The target is dTDP-4-dehydrorhamnose 3,5-epimerase from Pseudomonadota.

Target sequence: MDKGVTLFPGVIVTPLNKVHHSKGDIFHVLKRSESSYSDFGEAYFTSVYAGVTKGWKKHTRMRMNLVVPVGDVTFFIHCEKEGKTESITLGGKHYARLTIEPGYWVAFRGEEQAINLVLNIASLPHDPLEAESFELNRFPLS

Starting antibody Fv, with heavy (HC) and light (LC) chains each numbered sequentially: VH: EVQLVESGGGLVKPGGSLRLSCAASGYTFSSPSIHWVRQAPGKGLEWIGYIFRDSEYTHYNEKFKTRFTISVDKAKNSAYLQMNSLRAEDTAVYYCTRRRRSFLTLLYWGQGTLVTVSS VL: DIQMTQSPSSLSASVGDRVTITCRASEDIRSVLAWYQQKPGKVPKLLIYDADTLQTGVPSRFSGTGSGTDYTLTISSLQPEDVATYFCQQGLYEPTTFGQGTKLEIK

The predicted pose of the binder on its target:
């Protein structure tokens, strides 16, 4: 079921279906039966303007399931254990779910001039005690 | 510059074992995983699997997972491919590779090491 | 696993000719398609990634097109040094898979 690519051991990209329908496409996101699902805490949208990068942020307990239903967003994922940053652009060309286990640093940049919209289906509700932040220059984006 | 050097190839009899090495040099921050790919003489390419250096997480092409094992030595910045129960069809040049970021496109390739399985 | 089928298996062309090689995936691979050149006795070299993006240092006579399941590599004006076997690869799904190769020769 969760066919895709592993960017880090805890970071998986799963291609998703956009099912054409004459009255509007159906964007599949996440099913409870999928291995990427662990629990539901909250779901929220966040946006990012073209050329703007948000982050870095690390969650110490939350699993994130991220999709980009509108626009294009480049995610940067830094793994301290590997000393490396991966990136992936999701959105119209690559409609996929990005699953990130706790402990990875995440930043993201908007690529479209119009709206860039990210949905997070999080395993925990918002809790600032399990989240950490650094300024963007703390880790290389490339 | 990222460089990858395979070694350990040679002639081995059917049913035998062989361990290949992949030494990385230059900057090690280009890719988090080290992949193994093989090419039988005059044939196409087959992906074997990968390993992440620090976590040692592995993933294998199902075709190989019962006979082949990928491992690392972090101190030497090296990966290994242990091949057991070798067969004639395992005769190939074996490459270690590193991918581009994002997807599984393979960017950096070693020179390859030839494994010949024959009596 | 996603099967990658190249056509033709081999071809001969003259210097200056426009050459096309096709690659079909058994499933939609969302343009996550790479092309490799392997000259005789050498290792594979990445030419094109993401279906249409030229790798650094690759001559501009190489180009790629396609989407979904159907992809094409084009050499706009064949040069003698382009004698090689060309492979496509889908990089969207594990296990990553390759086409069987297309051998290109100069007549």
């Amino acid at each position: 079921m969760d066919k895709g690519v592993t960017l880090f051991p805890g970071v998986i990209v799963t291609p998703l279906n956009k099912v054409h329908h004459s009255k509007g496409d159906i964007f599949h996101v996440l099913k409870r039966s999928e291995s990427s699902y662990s629990d539901f805490g909250e779901a929220y949208f966040t946006s990012v303007y073209a050329g703007v990068t948000k982050g870095w942020k690390k969650h110490t307990r939350m699993r994130m399931n991220l999709v980009v239903p509108v626009g294009d967003v480049t995610f940067f994922i830094h793994c301290e254990k590997e000393g490396k940053t991966e990136s992936i652009t999701l959105g119209g060309k690559h409609y996929a779910r990005l699953t990130i286990e706790p402990g990875y640093w995440v930043a993201f940049r908007g690529e479209e001039q119009a709206i860039n919209l990210v949905l997070n289906i999080a395993s925990l509700p918002h809790d600032p005690l399990e989240a950490e932040s650094f300024e963007l220059n703390r880790f290389p984006l490339s | 510059e990222v460089q990858l050097v395979e070694s350990g190839g040679g002639l081995v009899k059917p049913g035998g074992s062989l361990r290949l090495s992949c030494a990385a040099s230059g900057y090690t921050f280009s890719s988090p995983s080290i992949h193994w790919v093989r090419q039988a003489p005059g044939k196409g390419l087959e992906w074997i699997g990968y390993i992440f250096r620090d976590s040692e997480y592995t993933h294998y092409n199902e075709k190989f997972k019962t006979r082949f094992t990928i491992s690392v030595d972090k101190a030497k910045n090296s990966a290994y491919l242990q091949m057991n129960s070798l067969r004639a069809e395992d005769t190939a040049v074996y490459y270690c590779t590193r991918r581009r970021r994002s997807f599984l496109t393979l960017l950096y390739w070693g020179q390859g090491t030839l494994v010949t399985v024959s009596s | 696993d996603i099967q990658m089928t190249q056509s033709p298996s081999s071809l001969s062309a003259s210097v200056g000719d426009r050459v096309t090689i096709t690659c079909r995936a058994s499933e939609d691979i969302r343009s996550v398609l790479a092309w490799y050149q392997q000259k005789p006795g050498k290792v594979p070299k990445l030419l094109i990634y993401d279906a249409d993006t030229l790798q650094t240092g690759v001559p501009s006579r190489f180009s790629g097109t396609g989407s979904g399941t159907d992809y094409t590599l084009t050499i706009s004006s064949l040069q003698p040094e382009d004698v090689a076997t060309y492979f496509c690869q889908q990089g969207l799904y594990e296990p990553t898979t390759f086409g069987q190769g297309t051998k290109l020769e100069i007549k």

All structures and binding outcomes here are predictions from modelled interfaces, not measurements.

The first variant is HC S31->D + HC Y50->E + LC R30->S, and the predicted effect is negative. HC D31 brings a negative charge near the target's E86, while HC E50 loses the tyrosine's hydrogen bond to target T6. LC S30 bonds to target H94 but no longer reaches the backbone of L16 and Y95. Any of these could contribute, and the starting design stays.

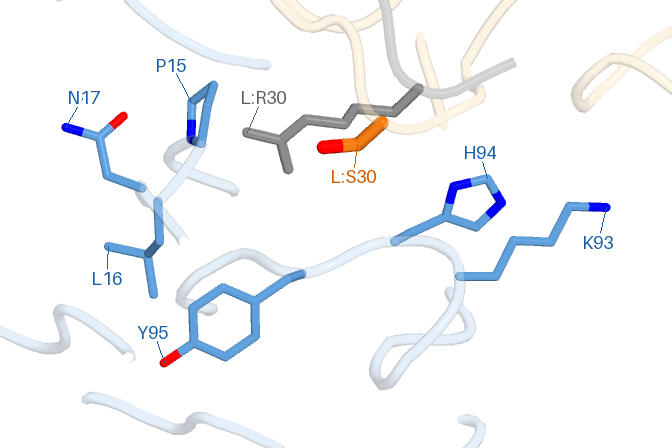
LC R30->S near target L16, H94 and Y95, with the old side chain gray, the new one orange and target residues blue. Here and below, any dashes link polar atoms that lie close in one sampled model; the description keeps to bonds found in a majority of the models.

With HC D54->K + HC R101->S + LC R30->Q, the modelled interaction gets stronger. Lysine at HC 54, in CDR-H2, removes a like-charge pairing with target E82 and still packs against it. LC Q30 keeps the arginine's hydrogen bonds to the backbone of target L16 and Y95 and adds contact with H94. HC S101 gives up the arginine's contacts with target L141 and S142. Charge relief and a well-fitting amide are plausible reasons, though neither is isolated. All three mutations are carried forward.

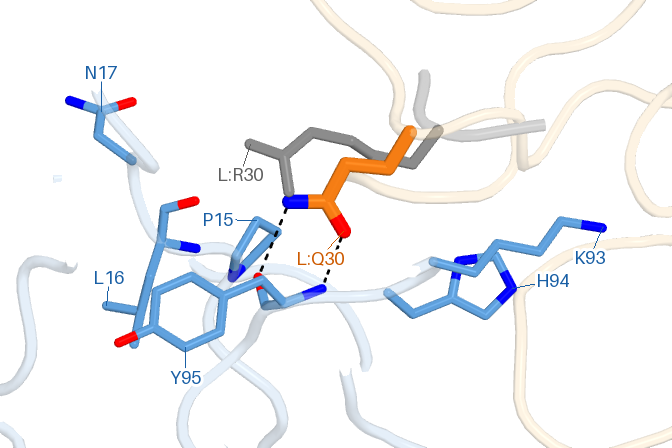
LC R30->Q beside target L16, H94 and Y95.

HC P32->F + HC Y57->F + LC D50->N weakens the modelled interaction. The compact proline in CDR-H1 lies against target F8, E82 and E86, whereas phenylalanine rests on K84 instead, perhaps because it is too large for that spot. HC 57 packs on target P9 with either ring, and LC 50 has little contact to lose. The variant is dropped.

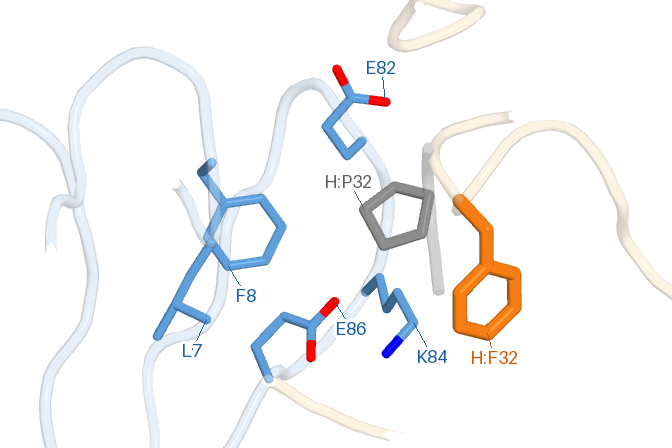
HC P32->F among target F8, E82, K84 and E86.

For HC F52->R + HC R99->Q + LC E94->K, the predicted effect is strongly negative. The binder shifts its pose. HC R52 forms a salt bridge with target E86 but abandons the ring's packing on T6, F8, P9 and E82, while HC Q99 loses the original bridge to E86. LC K94 moves toward target D2 and lets go of V5 and T6. With three anchors disturbed together, the blame cannot be divided, and none of the mutations is kept.

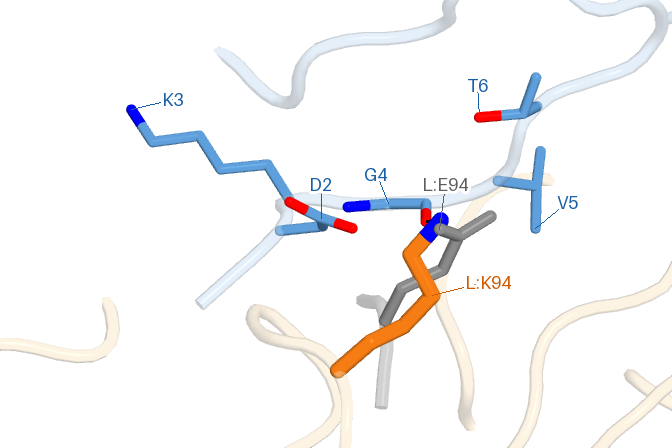
LC E94->K along target D2 to T6.

LC E94->Y alone also has a negative predicted effect. The tyrosine in CDR-L3 packs along target K3 to T6, but the backbone pairing with G4 and part of the hydrogen bonding to T6 disappear. This stretch seems to value the glutamate's polar fit over extra surface, so LC E94 stays.

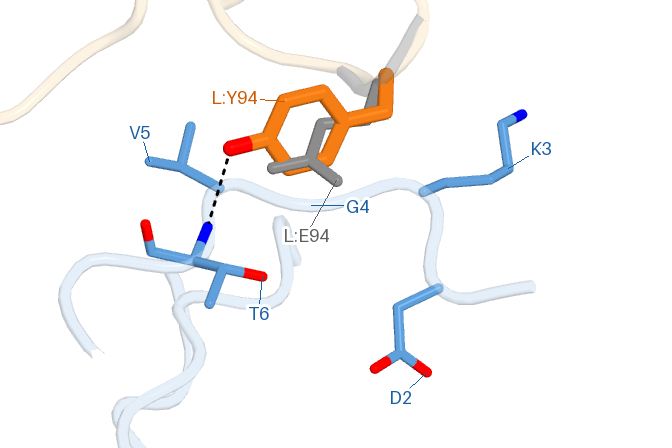
LC E94->Y along target K3, G4, V5 and T6.

The modelled interaction gets weaker with LC D50->Q + LC G91->N + LC L92->Q. LC 50 and LC 91 remain at the fringe of the interface. LC Q92 keeps the leucine's contact with target P15 and gains a hydrogen bond to H94, but HC F103 and LC Q30 each lose an interaction with that histidine. The new bond may simply displace better ones. The best design so far is unchanged.

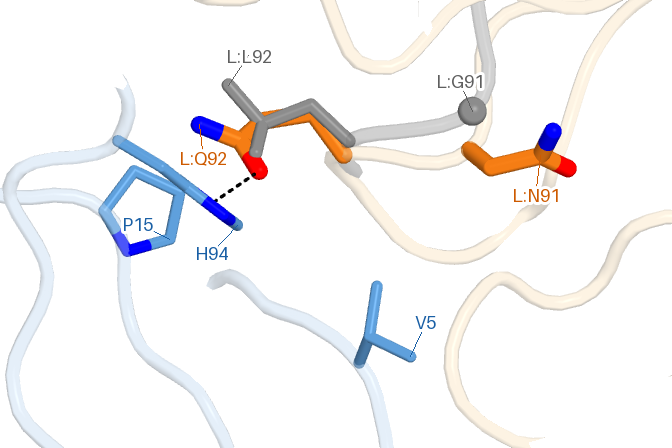
LC L92->Q and LC G91->N near target V5, P15 and H94.

HC S55->A + HC S102->E + LC D50->E leaves predicted binding about the same. LC E50, longer than aspartate, gains a salt bridge to target K93 and a hydrogen bond to H94. Meanwhile HC A55 loses the serine's bonds to target E82, and HC E102 loses the bond to the S87 backbone while still packing on I88. Gains and losses may cancel, and the variant is not adopted.

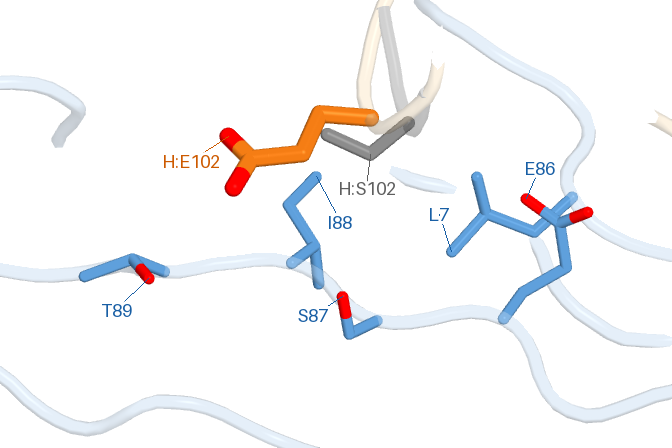
HC S102->E beside target E86, S87 and I88.

The predicted effect of HC F29->S + HC R53->L + LC S31->Y is positive. The clearest change is in CDR-L1, where LC Y31 packs on target K93, which the serine only grazed. An aromatic ring suits the long hydrocarbon stem of a lysine. The two HC positions have little target contact before or after, so contacts cannot say what they add. This becomes the best design so far.

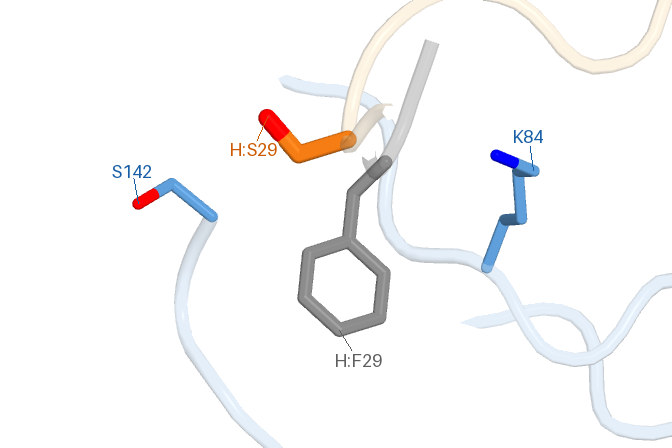
HC F29->S near target K84 and S142.

HC F52->G makes the modelled interaction much weaker. The phenylalanine covers target T6, L7, F8, P9 and E82, and glycine holds none of them. Neighbouring residues rearrange without making up the loss. This single mutation marks the ring as a central anchor, and HC F52 is retained.

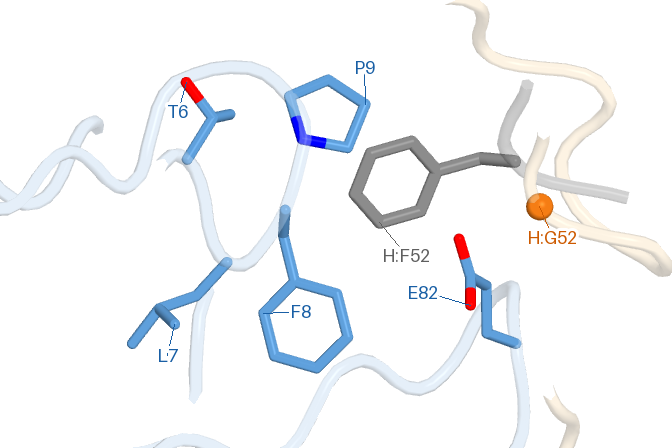
HC F52->G facing target T6, L7, F8, P9 and E82.

With HC S102->G, the modelled interaction gets stronger. The serine in CDR-H3 bonds to the backbone of target S87 and packs on I88. Glycine instead uses its own backbone to bond with target E86 and S87, and HC S31 also gains a bond to E86. Glycine's flexibility probably lets the loop settle against the edge of this strand. The mutation is carried forward.

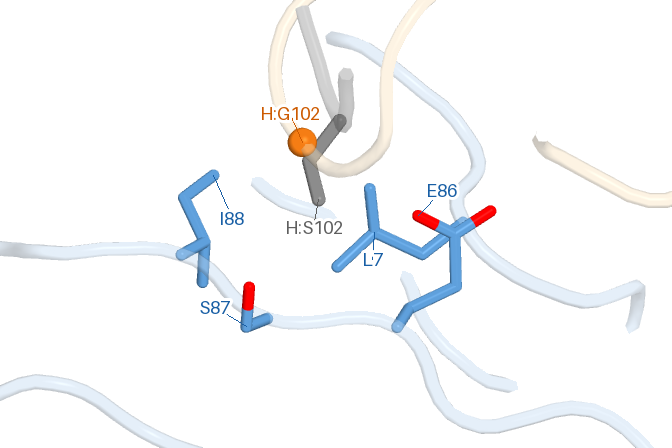
HC S102->G against target E86, S87 and I88.

HC Y27->F + HC R99->A + HC F103->Y has a negative predicted effect. HC Y103 extends its packing to target V5 and V13, and HC F27 gains a backbone bond to K84. Alanine at HC 99, however, loses the salt bridge to target E86, the bonds to the T6 and L7 backbone, and the packing on L7. HC G102 also loses its pairing with target S87. The missing arginine is the likeliest cause, though it is not tested alone, and the variant is set aside.

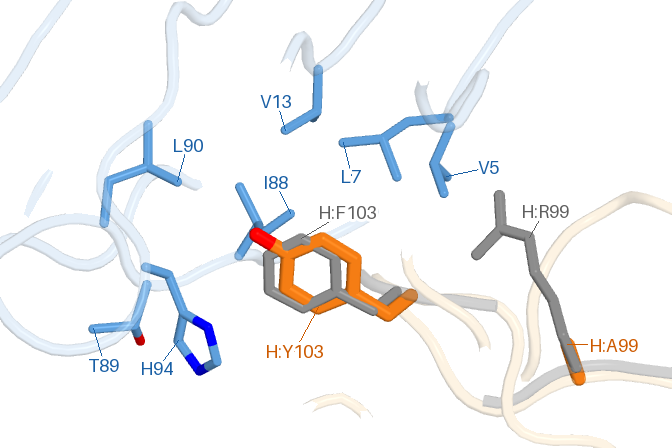
HC F103->Y and HC R99->A near target V5, L7, V13, I88 and H94.

After LC Y31->F, the modelled interaction is essentially unchanged. Both rings pack on target K93, which suggests that the hydroxyl adds little. The tyrosine stays.

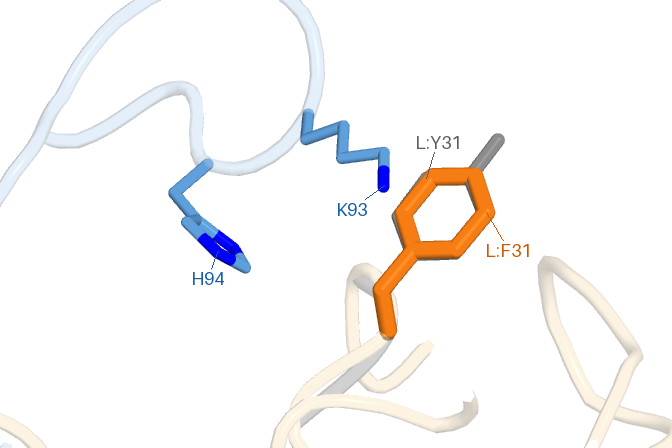
LC Y31->F beside target K93 and H94.

HC S55->A + HC G102->Q + LC D52->Y weakens the modelled interaction sharply. HC Q102 packs on target S87 and I88 and bonds to T89, but gives up glycine's backbone bonds to E86 and S87. HC A55 loses its side-chain bond to target E82, HC K54 loosens from K81 and E82, and LC Y52 finds no lasting contact. Lost backbone pairing may matter, but size at HC 102 is an incomplete explanation, since the earlier variant with glutamate there matched one with serine. The best design so far stands.

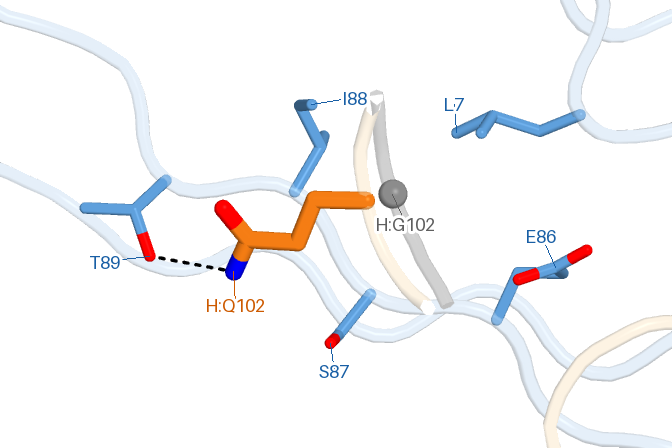
HC G102->Q along target E86 to T89.

For HC S29->M + HC P32->A + LC Y93->T, the predicted effect is neutral. HC M29 stays peripheral, and HC A32 keeps target E82 and K84 while losing F8. LC T93 still touches target P15 and trades D2 for K3 and G4. Smaller residues seem tolerable at HC 32 and LC 93, but the variant is not adopted.

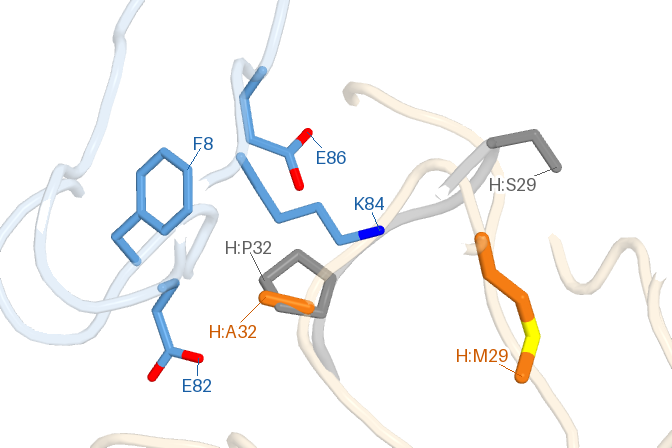
HC P32->A and HC S29->M near target F8, E82, K84 and E86.

The best design overall carries HC F29->S + HC R53->L + HC D54->K + HC R101->S + HC S102->G + LC R30->Q + LC S31->Y. Its interface is modelled with confidence, and its predicted binding is much stronger than that of the starting design.

Final sequence: VH: EVQLVESGGGLVKPGGSLRLSCAASGYTSSSPSIHWVRQAPGKGLEWIGYIFLKSEYTHYNEKFKTRFTISVDKAKNSAYLQMNSLRAEDTAVYYCTRRRSGFLTLLYWGQGTLVTVSS VL: DIQMTQSPSSLSASVGDRVTITCRASEDIQYVLAWYQQKPGKVPKLLIYDADTLQTGVPSRFSGTGSGTDYTLTISSLQPEDVATYFCQQGLYEPTTFGQGTKLEIK

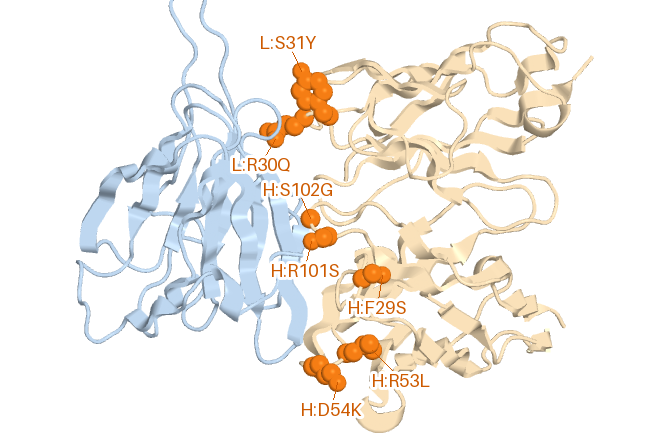
The whole final complex, with the target pale blue, the binder pale orange and side chains that differ from the start as orange spheres.

Against this target, the predictions favor a phenylalanine at HC 52 covering target T6 to P9, glutamate at LC 94 along K3 to T6, and glycine at HC 102 pairing with the strand at E86 and S87. These positions have the support of single mutations. Combined variants also point to arginine at HC 99 bridging to target E86, lysine rather than aspartate at HC 54 near E82, and a compact residue at HC 32. On the light chain, they suggest glutamine at LC 30 reaching the backbone of target L16 and Y95, and either tyrosine or phenylalanine at LC 31 against K93.

The predictions discourage stripping the HC 52 ring or the HC 99 arginine, placing acidic side chains beside target E82 or E86 from HC 54 or HC 31, and trading backbone hydrogen bonds for bulk.